A nanobody against a DUF305 domain-containing protein, edit by edit

The target was a DUF305 domain-containing protein from Hyphomicrobiales, or possibly one domain of it: MMRLALTAGLAASMMTAAFAQPAPKPQMGDNMPMKMMMPEASDSASTKEYKASMMRMMQAIPSKFTGDADVDFMMQMKAHHQGAINMAKVALANGKDPAVKKLANEIVSAQEKEIETIDQWLKTKGK

The starting binder was a 119-residue nanobody: QLQLVESGGGLVQPGGSLRLSCEASGFISSIIAFYWYRQAPGKQRELVAFILTNGNTGFADSVKGRFTISRDNAKNTVYLQMNSLRPEDTAIYYCVTMVIGGRIVEPYWGKGTPVTVSS

Structure prediction before any mutation:
Amino acid sequence: MMRLALTAGLAASMMTAAFAQPAPKPQMGDNMPMKMMMPEASDSASTKEYKASMMRMMQAIPSKFTGDADVDFMMQMKAHHQGAINMAKVALANGKDPAVKKLANEIVSAQEKEIETIDQWLKTKGK
Amino acid sequence: QLQLVESGGGLVQPGGSLRLSCEASGFISSIIAFYWYRQAPGKQRELVAFILTNGNTGFADSVKGRFTISRDNAKNTVYLQMNSLRPEDTAIYYCVTMVIGGRIVEPYWGKGTPVTVSS
């Protein structure tokens, strides 16, 4: 009787308070990209420039999807390409490794051409 | 000079609501984002919410569904609406702007507004 009464009372109280969850633990995953973009006093010059390139990319990404898979790909990919180009330029300005600089130059060249393709295609769609 | 003024903090009971305001004034044309950070005693600052000037928003998992963020462009003001407040939301809340200047982004921090959630 006492266990059943306590269980029934706790169940009723838990139903009214069952959706008052314990304090959620801090989570890093969902806000990691925006948290990574926050400049810090200890950041090197190149880190500050990489963070700025990421912030510009997030600003350029369309906030809404049109629902047309082709249009959305082209609009989203343009923003990602601009971000990659800006990041590659930071590497070219600050990096020292010849293999890294070679890849960064290739990224700039190829993705600038792809942005031209994207822009021409979007223009044909009135975008 | 860019100036940030937070307001709306205070003492509130669990389950209550507060609306924090962050008004930006001075040189505001290069602001690209507003952040709300909070710092509880003895803890590191943590990101609570953000709004980009393009309209993108996001929230920490701990506040999703309870907090909303909005912007009044005419007043250069960002609001954090905090509902269903819990004791663990007790912190100093800071408004932070992200200002783009050439090749870097610079953060500007407000002085903070304290929020206490206690019975």

Residues are numbered sequentially along each chain, not by an antibody scheme. Every structure and binding outcome here was computed rather than measured.

The site was largely helical, with a hydrophobic patch formed by target Met34, Met38, Pro39, Ala52, Met55 and Met58. Its polar residues included Asp30, Asn31, Lys48, Glu49, Arg56 and Gln59. In the starting model, the binder's first binding loop, CDR1, lay against the methionines, CDR2 reached target Asn31, Met34, Met58 and Gln59, and CDR3 covered Met38, Pro39 and the stretch from Lys48 to Arg56. Each variant was compared with its parent, the best design up to that point.

Editing binder phenylalanine 59 to tyrosine had essentially no effect on predicted binding, and the parent was kept. Both residues hydrogen-bonded to target Asn31 through their own backbone, so the added hydroxyl apparently had little to contribute.

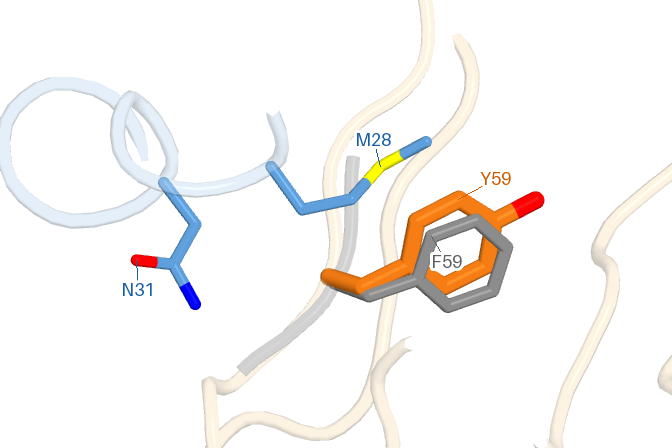
Phenylalanine 59 to tyrosine, with the old side chain in gray, the new one in orange, and target Met28 and Asn31 in blue. These views use one predicted model apiece and draw its polar contacts as dashes; some don't hold up in repeat predictions, and the text doesn't count them.

The isoleucine 100 to tyrosine variant was a stronger predicted binder than the parent and replaced it. This CDR3 position rested against target Arg56 before and after, while binder Gly102 lost its backbone hydrogen bond to that arginine. An aromatic ring may suit arginine's flat, charged end better than isoleucine does, though the contacts alone did not explain the gain.

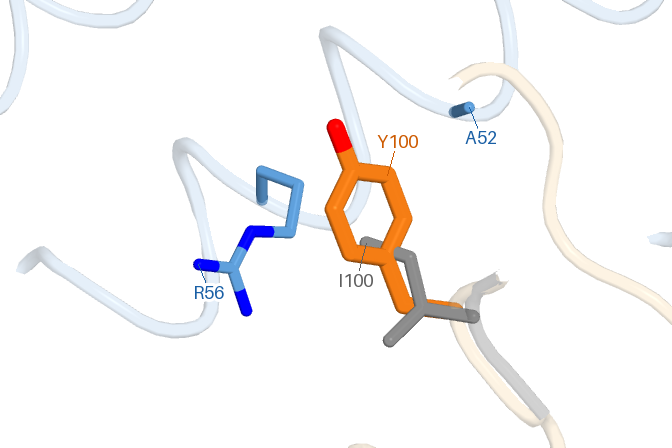
Isoleucine 100 to tyrosine, with target Ala52 and Arg56.

With isoleucine 104 changed to lysine, predicted binding was greatly diminished. The isoleucine had leaned on target Lys48 and Glu49, and the variant could not be placed reliably on the target. A lysine might have paired with Glu49, but repulsion from Lys48 or the loss of hydrophobic contact plausibly mattered more.

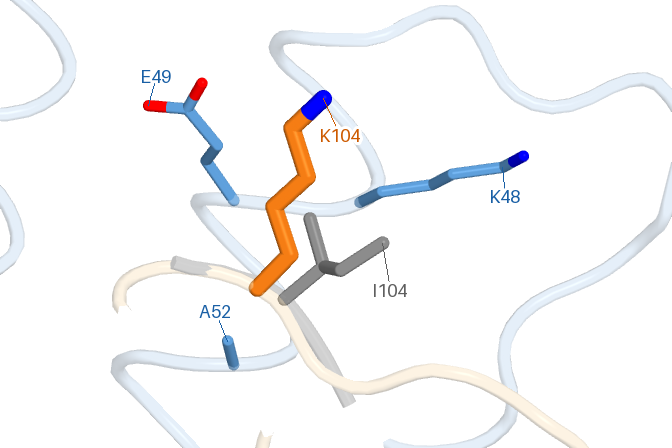
Isoleucine 104 to lysine, with target Lys48, Glu49 and Ala52.

The predicted outcome for tyrosine 100 to isoleucine together with arginine 103 to valine was a large loss against the parent. Binder Tyr100 had touched target Arg56, and binder Arg103 had formed a salt bridge with target Glu49; the variant gave no dependable model of the complex. One edit undid the earlier gain and the other removed a charge partner, so both may have contributed.

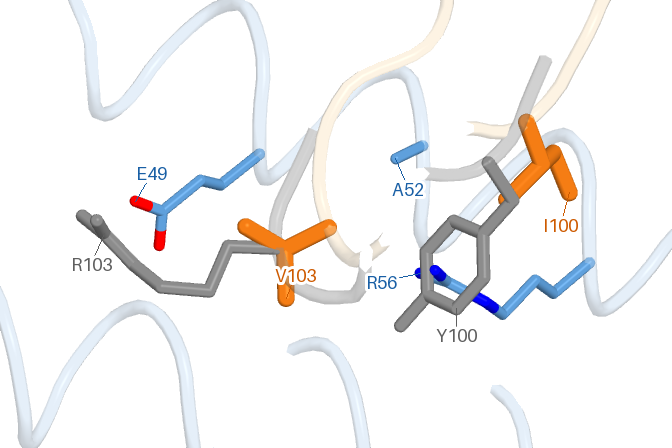
Tyrosine 100 to isoleucine and arginine 103 to valine, with target Glu49, Ala52 and Arg56.

Changing valine 105 to tyrosine weakened predicted binding. This CDR3 valine had sat against target Ala52 and Met55, where a large ring may have been hard to fit. The variant's own position on the target was uncertain.

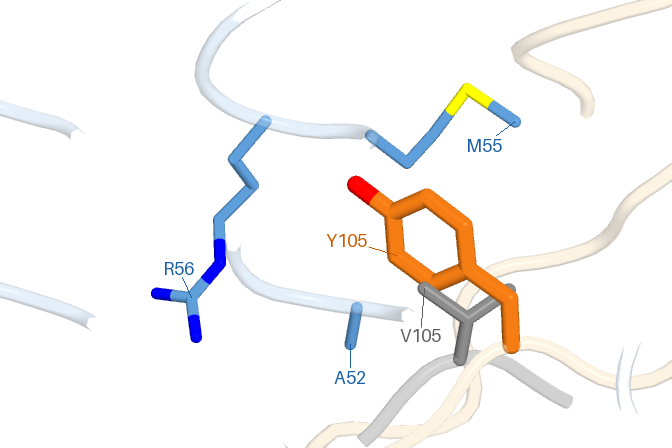
Valine 105 to tyrosine, with target Ala52, Met55 and Arg56.

The asparagine 54 to alanine variant was a far weaker predicted binder than the parent. In CDR2, Asn54 had hydrogen-bonded to the backbone of target Met58, Gln59 and Ile61, while its own backbone bonded to target Ser63. No trustworthy arrangement emerged with alanine. Backbone groups are often left exposed where a helix gives way to a loop, and the loss probably reflected a methyl group's inability to satisfy them as an amide can.

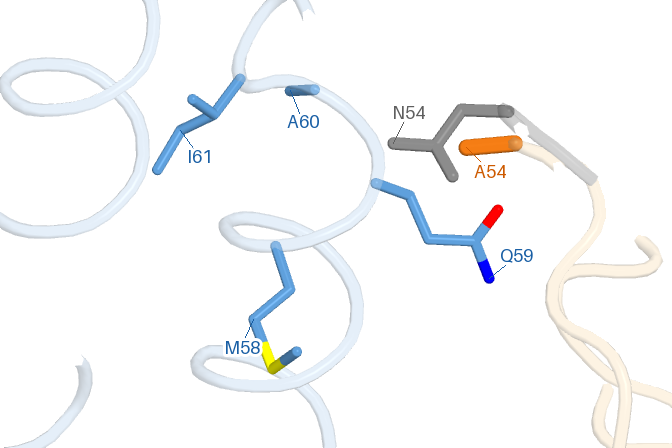
Asparagine 54 to alanine, with target Met58, Gln59, Ala60 and Ile61.

When phenylalanine 59 was changed to glutamine, predicted binding was diminished. The parent's only steady contact here was the backbone bond to target Asn31, and the variant's contacts could not be established, leaving the loss unexplained. Since tyrosine had been tolerated, a ring here may help support the binder's own structure.

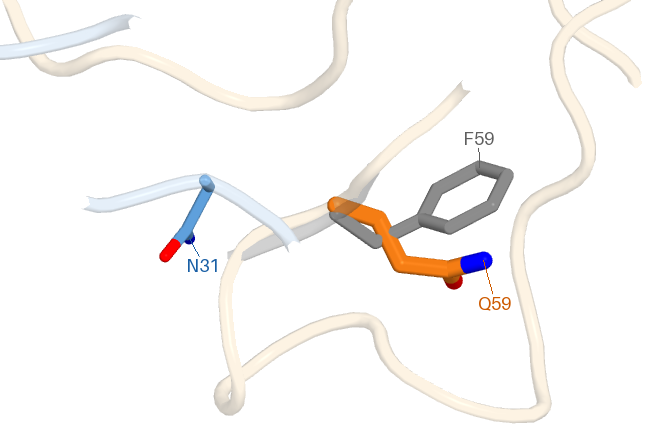
Phenylalanine 59 to glutamine, laid onto the parent's pose, with target Asn31.

For leucine 52 to valine, the computed binding outcome was a loss relative to the parent. This CDR2 leucine had reached target Met34 and Met58. The variant could not be modelled in place with confidence, but valine is shorter and may have fallen short of these methionines.

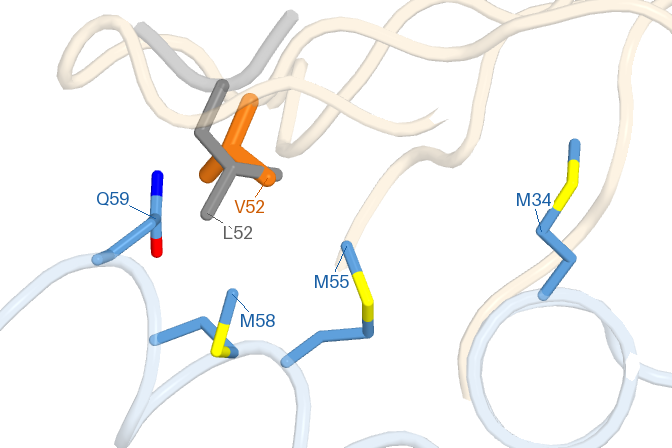
Leucine 52 to valine, with target Met34, Met55, Met58 and Gln59.

Editing glycine 58 to glutamate along with arginine 103 to lysine sharply weakened predicted binding. Binder Gly58 had made no lasting target contact, whereas Arg103 had paired with target Glu49, and the new complex was too uncertain to interpret. Glutamate may have brought unwelcome bulk or charge near target Asp30, or lysine may have lacked arginine's reach and geometry. The effects could not be separated.

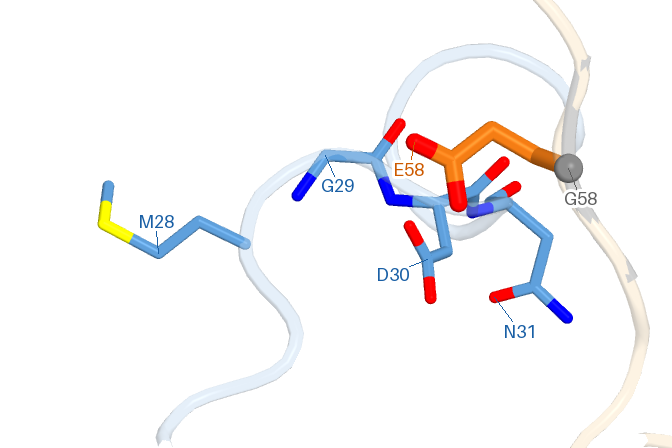
Glycine 58 to glutamate, laid onto the parent's pose, with target Met28, Gly29, Asp30 and Asn31.

The threonine 57 to asparagine variant was predicted to bind more strongly and became the parent, carrying Tyr100 with it. Neither residue at this CDR2 position touched the target consistently, although binder Tyr100 gained contact with target Ala52. The benefit may have been indirect, perhaps through loop shape, but the contacts offered no clear cause.

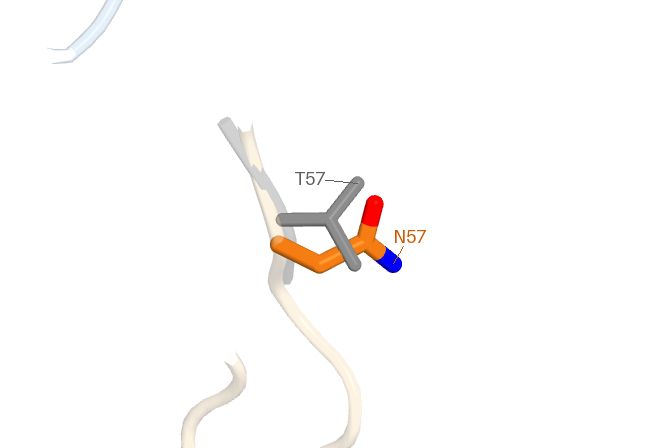
Threonine 57 to asparagine, with no target residue near enough to draw.

With valine 105 changed to tyrosine in this new parent, predicted binding was greatly diminished. This time the contacts could be read: the tyrosine kept the valine's partners, target Ala52 and Met55, and added Arg56. Elsewhere, however, binder Asn54 lost its hydrogen bond to the target Met58 backbone, and binder Tyr100 came away from Ala52. The ring seemed to gain local contact at the expense of the wider fit.

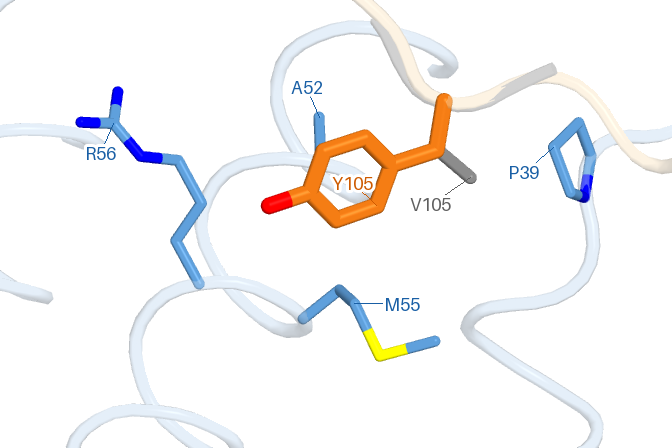
Valine 105 to tyrosine, with target Pro39, Ala52, Met55 and Arg56.

The predicted outcome for arginine 103 to asparagine was a large loss against the parent. No reliable bound structure was obtained, but a short, neutral side chain cannot reproduce the salt bridge to target Glu49. Because this edit stood alone, it supported the idea that losing Arg103 had also hurt the earlier paired variants.

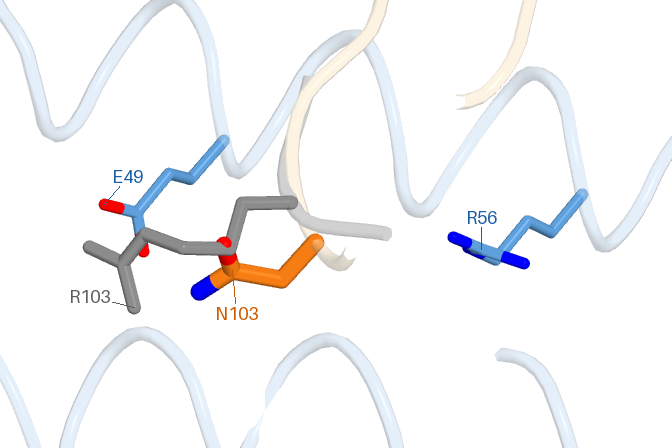
Arginine 103 to asparagine, with target Glu49 and Arg56.

Changing proline 107 to serine weakened predicted binding. The CDR3 proline had lain against target Met38 and Pro39, and serine retained only Pro39. The rest of the interface shifted too: binder Val96, Met98 and Gly102 gained contacts with target Met38, Met37 and Arg56, respectively, while binder Tyr35, Phe52's predecessor at position 52 (a leucine) and Asn54 lost packing against target Met55, Met58 and Gln59. Proline probably supplied both a nonpolar surface and a restraint on the loop.

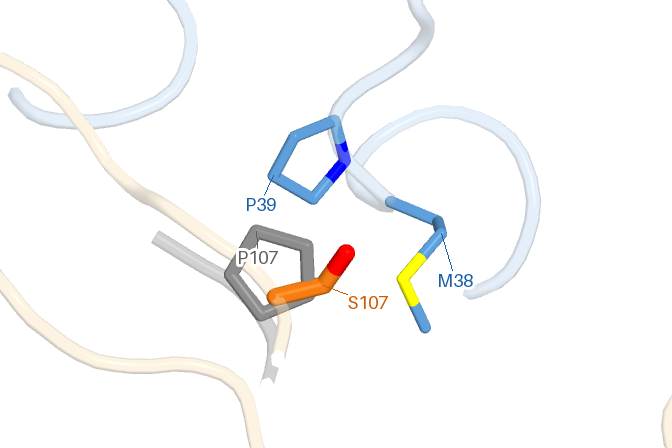
Proline 107 to serine, with target Met38 and Pro39.

The leucine 52 to glycine variant was a far weaker predicted binder than the parent. It lacked the side chain that had met target Met34 and Met58, and its placement was unresolved. Together with the milder loss for valine, this suggested a need for hydrophobic bulk here, though glycine may also have loosened the loop.

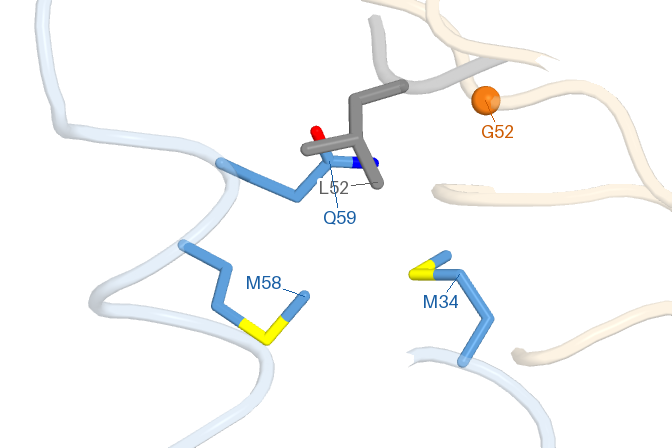
Leucine 52 to glycine, with target Met34, Met58 and Gln59.

With leucine 52 changed to phenylalanine and tyrosine 100 to aspartate, predicted binding was greatly enhanced, and both edits were kept. Phe52 held on to target Met34 and Met58 and extended to Met55 and Gln59, while Asp100 replaced packing against target Arg56 with a salt bridge. Binder Asn56 gained hydrogen bonds to the backbone of target Met58 and Ile61, binder Leu47 met target Met34, and binder Phe50 lost contact with target Asn31. Aromatic rings sit well against methionine, and a carboxylate complements arginine, so either edit could have helped; neither was tried alone.

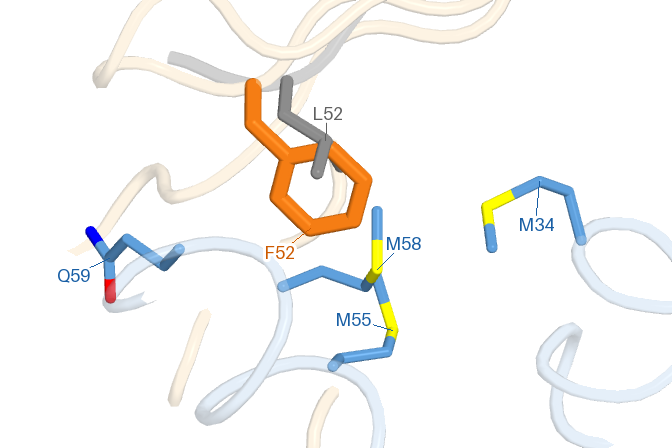
Leucine 52 to phenylalanine, with target Met34, Met55, Met58 and Gln59.

That variant was the best design overall: QLQLVESGGGLVQPGGSLRLSCEASGFISSIIAFYWYRQAPGKQRELVAFIFTNGNNGFADSVKGRFTISRDNAKNTVYLQMNSLRPEDTAIYYCVTMVDGGRIVEPYWGKGTPVTVSS

It differed from the start by leucine 52 to phenylalanine, threonine 57 to asparagine and isoleucine 100 to aspartate. Its predicted binding was far better than the start's, with moderate confidence in the modelled interface.

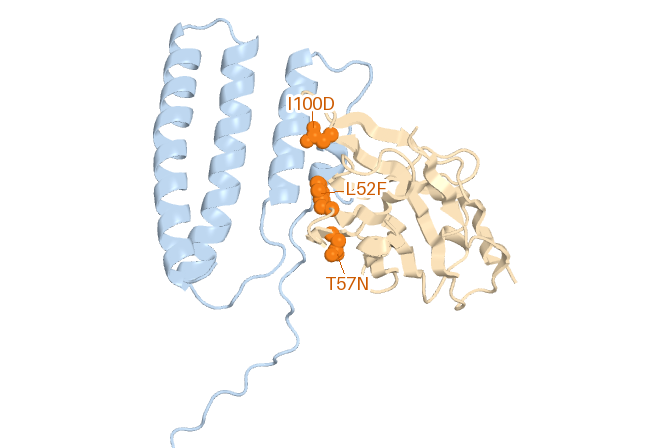
The final complex, with the target in pale blue, the binder in pale orange and the side chains that differ from the start as orange spheres.

Against this target, the predictions favored a binder that covered the methionine patch and matched the polar groups around it. In CDR2, that meant a large hydrophobic residue at 52, asparagine at 54 to bond to the target backbone, an aromatic residue at 59 and, for unclear reasons, asparagine at 57. In CDR3, they favored arginine at 103 facing target Glu49, and isoleucine, valine and proline at 104, 105 and 107. Opposite target Arg56, tyrosine at 100 did better than isoleucine, and the best design had aspartate there in combination with Phe52. Binder Tyr35 and Met98 also lay on the patch but were never varied. The predictions argued against shrinking 52, removing the amide at 54 or the ring at 59, replacing Arg103, and placing lysine at 104, a bulky ring at 105 or serine at 107.